Changes to a minibinder against an HNH nuclease domain-containing protein

The target was an HNH nuclease domain-containing protein from Studiervirinae.

Target sequence: MLSDLVYEDGKLLKGGKEVGHISNHGYRRFKINGKNYLVHRLIYKMHNPEFDILSELVVDHINRNRLDNMIENLRAVTTAENNRNHAPPLGVSFCKQTGKWKAIHPRWLGRFDTKEEALNAVNAARQE

Starting binder: MSIQERFVKLLKGIAATMDPEPAKDFLELAEIASKISSPKRLIKRFRKAKILVEAADPYYISDYRKAYIFVFLDNLIDEAREMVRRERAANQ

Predicted structure:
Amino acid sequence: MLSDLVYEDGKLLKGGKEVGHISNHGYRRFKINGKNYLVHRLIYKMHNPEFDILSELVVDHINRNRLDNMIENLRAVTTAENNRNHAPPLGVSFCKQTGKWKAIHPRWLGRFDTKEEALNAVNAARQE
Amino acid sequence: MSIQERFVKLLKGIAATMDPEPAKDFLELAEIASKISSPKRLIKRFRKAKILVEAADPYYISDYRKAYIFVFLDNLIDEAREMVRRERAANQ
């Protein structure tokens, strides 16, 4: 039962033992009552009851340490905001293979022949 | 929403964040899955999606999103497996 879980100093415990294992993607996950969870999302839910665990909202690690699950290191962000945190600084990147500039932040906006065109698309999308 | 509908929605959401060329595989899988109602046949597609997600450039699908999607897909697989088990138990 999820109600049997206890938060303690960045860890989620059941019966005094930390739940889960570190996945190949570097996040702690566990399975209880036939359902899989990311530990940090559950920790956030426990401290923010209004948070919908099934939502597309991302629970992000502020210091970028994916194993630091202290509640103060967690924040809920949109998928678009999460992409900005992991995208190139200007939201564009050059692909040497195609010779074109990609505009990928806050969302996929297309390929462009020039950096300026890609940046214009990014700026327009950010005004939305 | 059914496991099929949730899966198709996931794939289209992934494709929307990618260049058209890498998005093609996800959109094709979504089209195939939209025509499948069998839980057993859907499991094969859920597993294919895990392969596609893992192979995707981190530039398109961050490590966080891969982890989230894998949890999502594992839950779909487990749910579909339970449906198959219930069907087999009812036929015994």

All structures and binding changes described here were computed, and none was confirmed by measurement.

Step 1. With F70->H, the complex was predicted to form about as readily as with the starting binder, our first reference. In the binder's fourth helix, F70 had rested against target H25, and histidine did the same. Either flat ring apparently served in this setting. The change was not kept.

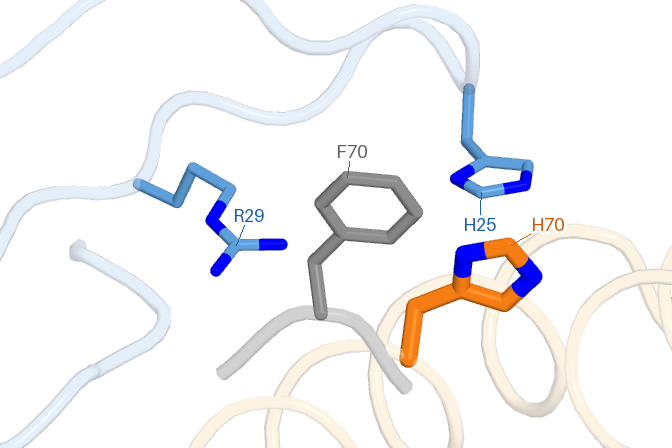
F70->H near target H25 and R29, with the old side chain gray, the new one orange and target residues blue. The close-ups each come from a single predicted structure, whose polar contacts are dashed; a bond that most other predictions lack is treated as absent in the text.

Step 2. Computationally, the binder carrying Y64->E bound far more favorably than the reference. Y64, in the fourth helix, had lain against target Y27, H40 and V58 and hydrogen bonded to target R41 and the V59 backbone. Glutamate stayed against target Y27, met D60, and hydrogen bonded to the H61 backbone and the H61 and H86 side chains. Elsewhere, binder S62 gained a hydrogen bond to target N82, and binder D57 a salt bridge to target K102. A carboxylate probably suited this histidine-rich site better than a bulky ring. This design became the reference.

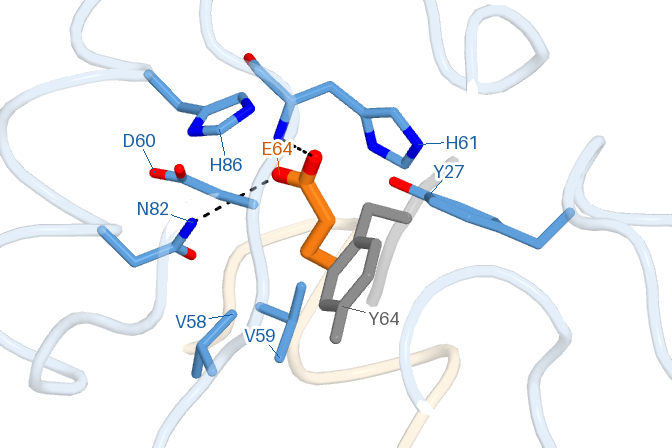
Y64->E among target Y27, V58, V59, D60, H61, N82 and H86.

Step 3. F70->H, now alongside E64, made predicted binding deteriorate. Histidine again kept the contact with target H25, while binder N75 lost its contact with target K35. These small differences did not explain why a previously neutral change now carried a cost. F70 stayed.

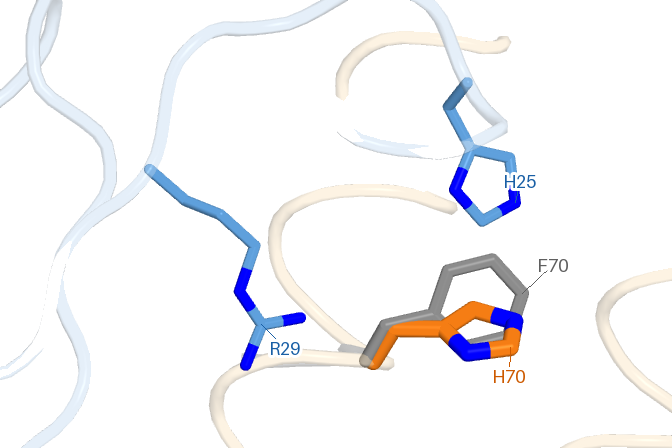
F70->H beside target H25 and R29.

Step 4. When G13->S was made, predicted binding stayed about level. Glycine, in the binder's first helix, had no steady target contact, and serine only grazed target E56. The position seemed too peripheral to matter much, and the reference stood.

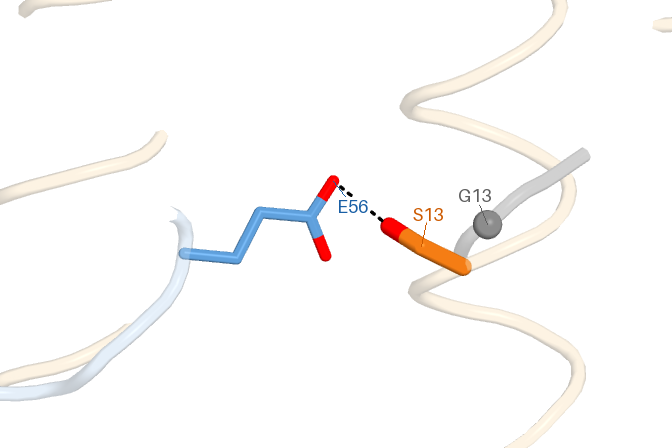
G13->S near target E56.

Step 5. Following D19->E + Y59->R + Y68->A, the complex showed impaired binding in the prediction. Binder loop residue 19 lost its faint contact with target W108. At binder loop position 59, tyrosine's contact with target I104 gave way to a backbone hydrogen bond with target N83. In the fourth helix, Y68 had leaned on target R41 and S55 and hydrogen bonded to the L54 and S55 backbones, whereas alanine merely brushed target L38 and R41. Losing two aromatic anchors was a plausible cause, though no single change could be blamed. None was kept.

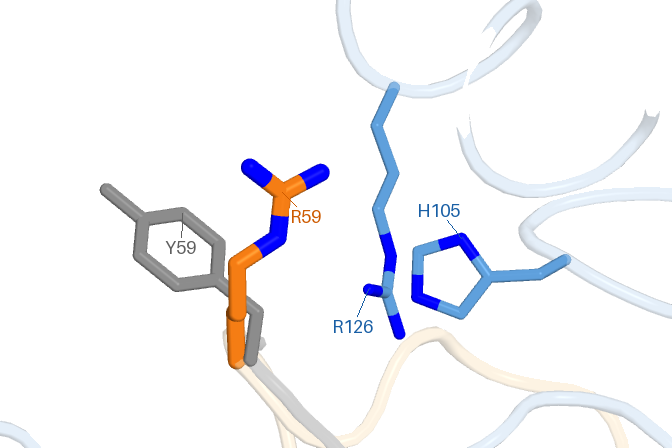
Y59->R near target H105 and R126, with the old binder laid onto the new pose.

Step 6. With R65->E + F70->L + N75->Q, the complex was predicted to form far less readily. All three sat in the fourth helix, where R65 had lain against target V58 and T79, F70 against target H25, and N75 had hydrogen bonded to target N36. The model could not place this variant reliably, so its contacts offered no explanation. The reference was unchanged.

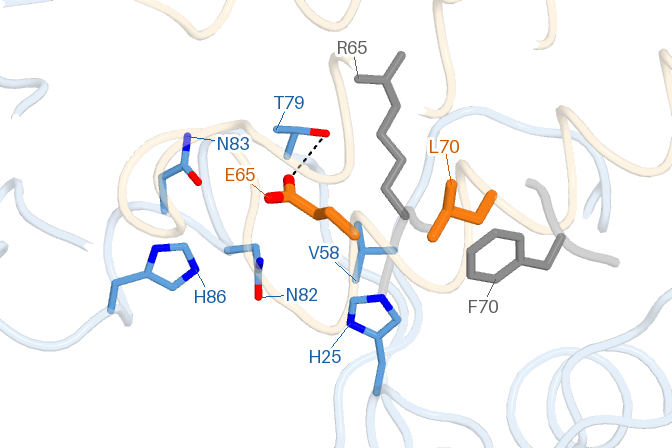
R65->E + F70->L, shown with target H25, V58, T79, N82, N83 and H86.

Step 7. Computationally, the binder carrying Y59->R + S62->D + R65->N bound far less favorably than the reference. Arginine at 59 kept the contact with target I104. Aspartate at loop position 62 kept serine's hydrogen bond to target N82 and added one to target H86. Asparagine at 65, however, hardly reached target V58 and T79, which arginine's long chain had covered. That loss, or extra negative charge near binder E64, may have outweighed the new bond, but the effects could not be separated. All three were dropped.

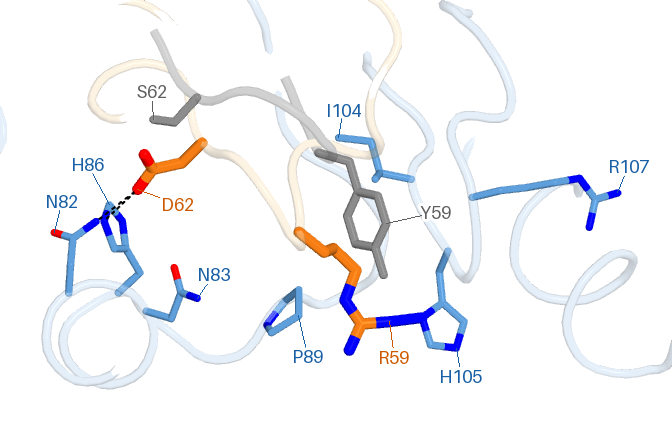
Y59->R + S62->D, shown with target N82, N83, H86, P89, I104, H105 and R107.

Step 8. N75->Q alone made predicted binding deteriorate sharply. Asparagine had hydrogen bonded to both the backbone and side chain of target N36 while nestling against target K35 and N36. Glutamine kept both bonds and added one to the target G34 backbone, but lost the close fit. Its extra methylene probably made it too long for the site, and this change could have accounted for much of the loss in step 6. N75 stayed.

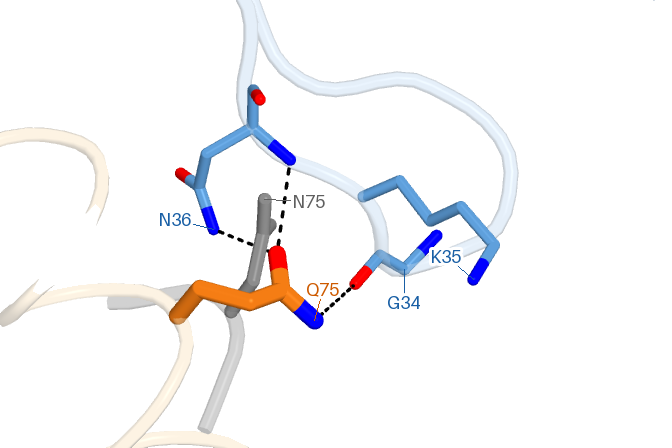
N75->Q beside target G34, K35 and N36.

Step 9. When A55->N was made, predicted binding stayed put. Neither side chain at this position in the binder's third helix held a steady target contact, so the added amide apparently had nothing to offer. The change was not kept.

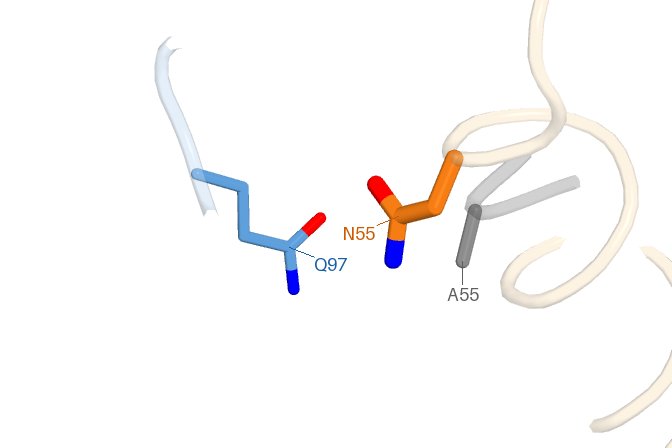
A55->N near target Q97.

Step 10. Following D19->P + Y68->H + F72->L, the complex showed improved binding in the prediction. Proline at 19 brushed target P106 as well as W108. Histidine at 68 kept tyrosine's contact with target R41 and its bond to the S55 backbone, lost the bond to the L54 backbone, and gained one to R41. In the fourth helix, leucine at 72 lightly met target L54, where phenylalanine had held no contact. Binder E64 also gained a hydrogen bond to target H40, while binder D57 lost its salt bridge. The smaller polar ring at 68 may have fitted better, but credit belonged to the set. All three entered the new reference.

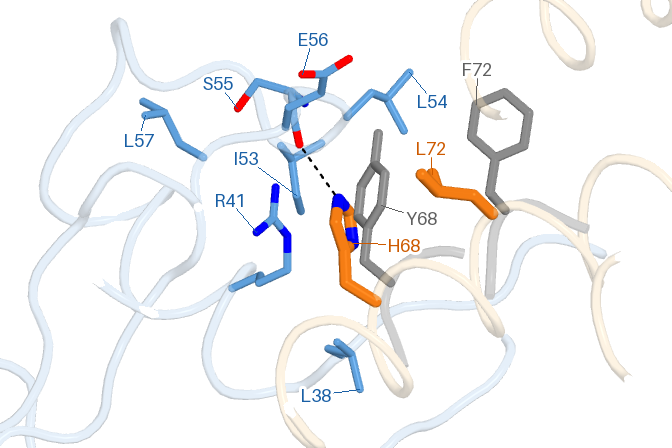
Y68->H + F72->L, shown with target L38, R41, I53, L54, S55, E56 and L57.

Step 11. With Y60->F, the complex was predicted to form about as readily as before. This binder loop residue gave up its contact with target I104 and its backbone hydrogen bond to target N83, and settled against target W108. Binder D57 regained its salt bridge to target K102. The gains and losses seemed to cancel, and Y60 stayed.

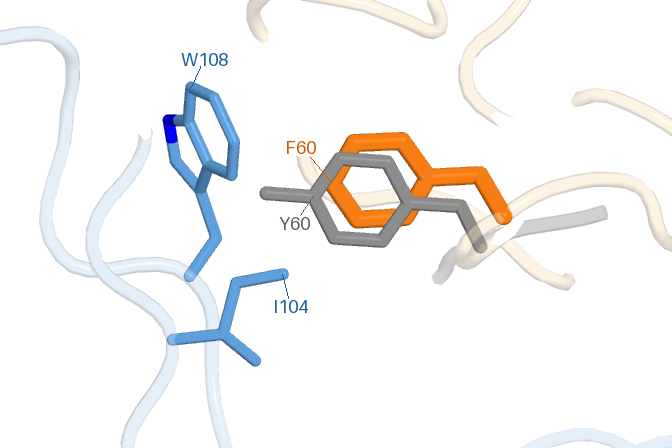
Y60->F near target I104 and W108.

Step 12. Computationally, the binder carrying G13->S bound comparably to the reference. This time serine hydrogen bonded to target E56, which glycine had only grazed. A bond at the edge of the interface competes with water, which may explain why it brought no clear gain. G13 stayed.

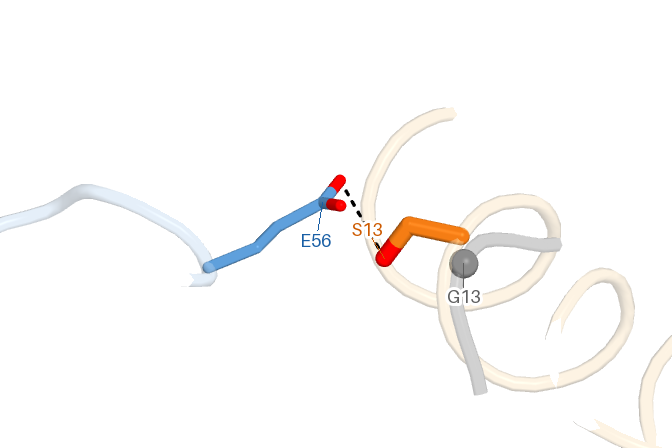
G13->S beside target E56.

Step 13. D25->P left predicted binding steady. Neither residue at this position in the binder's second helix held a target contact. Proline can disrupt a helix, but it appeared to be tolerated here. The reference stood.

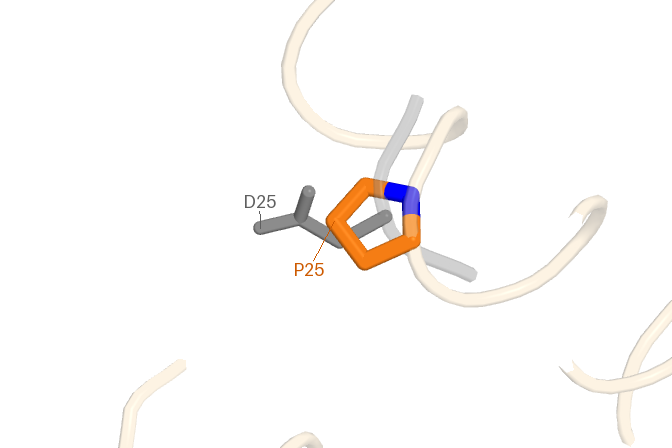
D25->P, with no target residue close enough to be drawn.

Step 14. When P19->Y + K66->R + L72->A was made, predicted binding went down. Arginine at 66, in the fourth helix, pressed more closely against target H25 than lysine had. Tyrosine at 19 and alanine at 72 lost the light contacts with target P106, W108 and L54, and binder E64 lost its bond to target H40. These small losses may have added up, though none was tested alone. The changes were discarded.

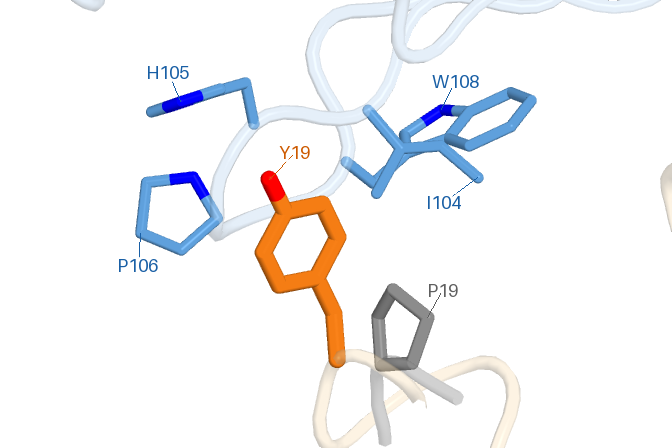
P19->Y, shown with target I104, H105, P106 and W108.

Step 15. Following H68->E, the complex showed impaired binding in the prediction. Glutamate formed a salt bridge with target R41 and lay against target L38 and V58, trading histidine's bond to the target S55 backbone for one to V59. Binder R65 also lost contact with target T79. The salt bridge may not have repaid the loss of the ring or the cost of placing a charge beside nonpolar residues. H68 stayed.

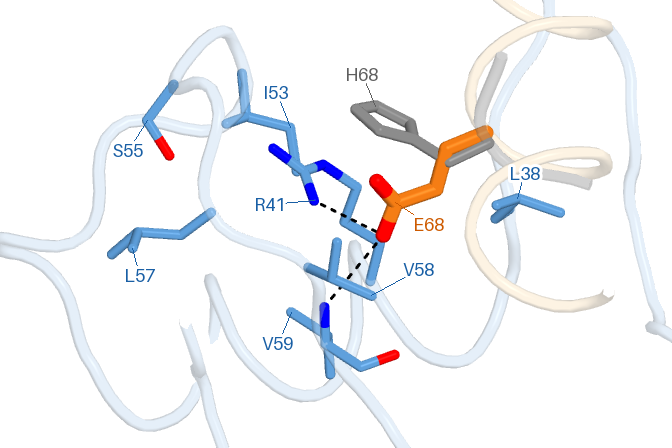
H68->E among target L38, R41, I53, S55, L57, V58 and V59.

Step 16. With E54->H + E64->D + D78->Y, the complex was predicted to form about as readily as the reference. Histidine at 54, in the third helix, lost glutamate's hydrogen bond to target H25. The shorter aspartate at 64 bonded to target Y27 and N82 instead of H40 and the D60 backbone. Tyrosine at 78, in the fourth helix, exchanged a salt bridge with target K31 and a bond to N36 for contact with target G34 and K35 and a bond to the N33 backbone. The new contacts may have offset the losses. None of the changes was kept.

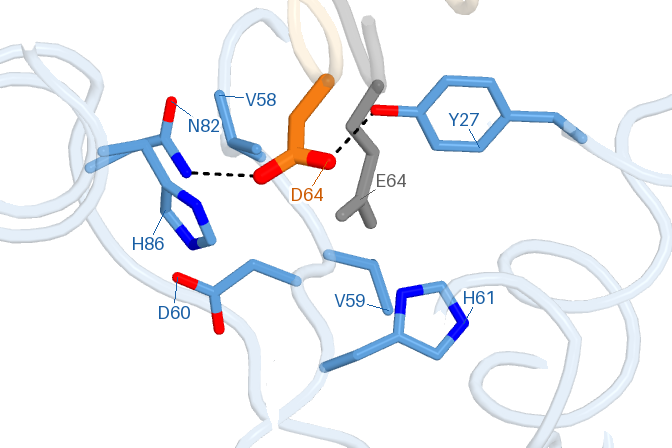
E64->D among target Y27, V58, V59, D60, H61, N82 and H86.

The best design was the reference from step 10, carrying D19->P + Y64->E + Y68->H + F72->L. It was predicted to bind far better than the starting binder, and its interface was modelled with confidence.

Final binder: MSIQERFVKLLKGIAATMPPEPAKDFLELAEIASKISSPKRLIKRFRKAKILVEAADPYYISDERKAHIFVLLDNLIDEAREMVRRERAANQ

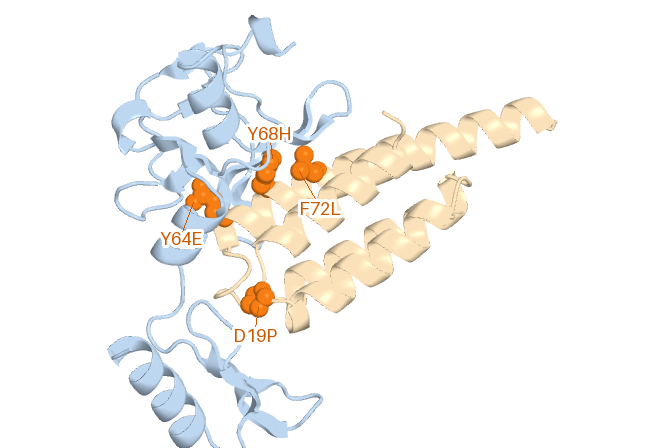
The whole final complex, with the target pale blue, the binder pale orange and side chains that differ from the start as orange spheres.

The predictions favored an interface carried by the binder's fourth helix and the loop before it. The clearest preferences were for an acidic side chain at binder position 64, near target Y27 and the histidines H40, H61 and H86, and for the short amide of binder N75 against target N36. Binder position 68 did best with a ring able to hydrogen bond beside target R41 and S55, with histidine in the best design, accompanied by P19 and L72. Phenylalanine was the safer choice at binder position 70, against target H25.

On evidence from combined changes only, the predictions also favored keeping binder Y59 against target I104 and the long R65 across target V58 and T79. Binder A67 and V71 supplied compact nonpolar contacts around target L38, and binder D63, D74 and D78 paired with target R66, R29 and K31, although none was tested alone. The substitutions at binder positions 13, 25, 55 and 60 made little predicted difference. The predictions argued against returning to tyrosine at 64, lengthening the amide at 75 or putting glutamate at 68, and an added hydrogen bond or salt bridge was not by itself a sign of a better design.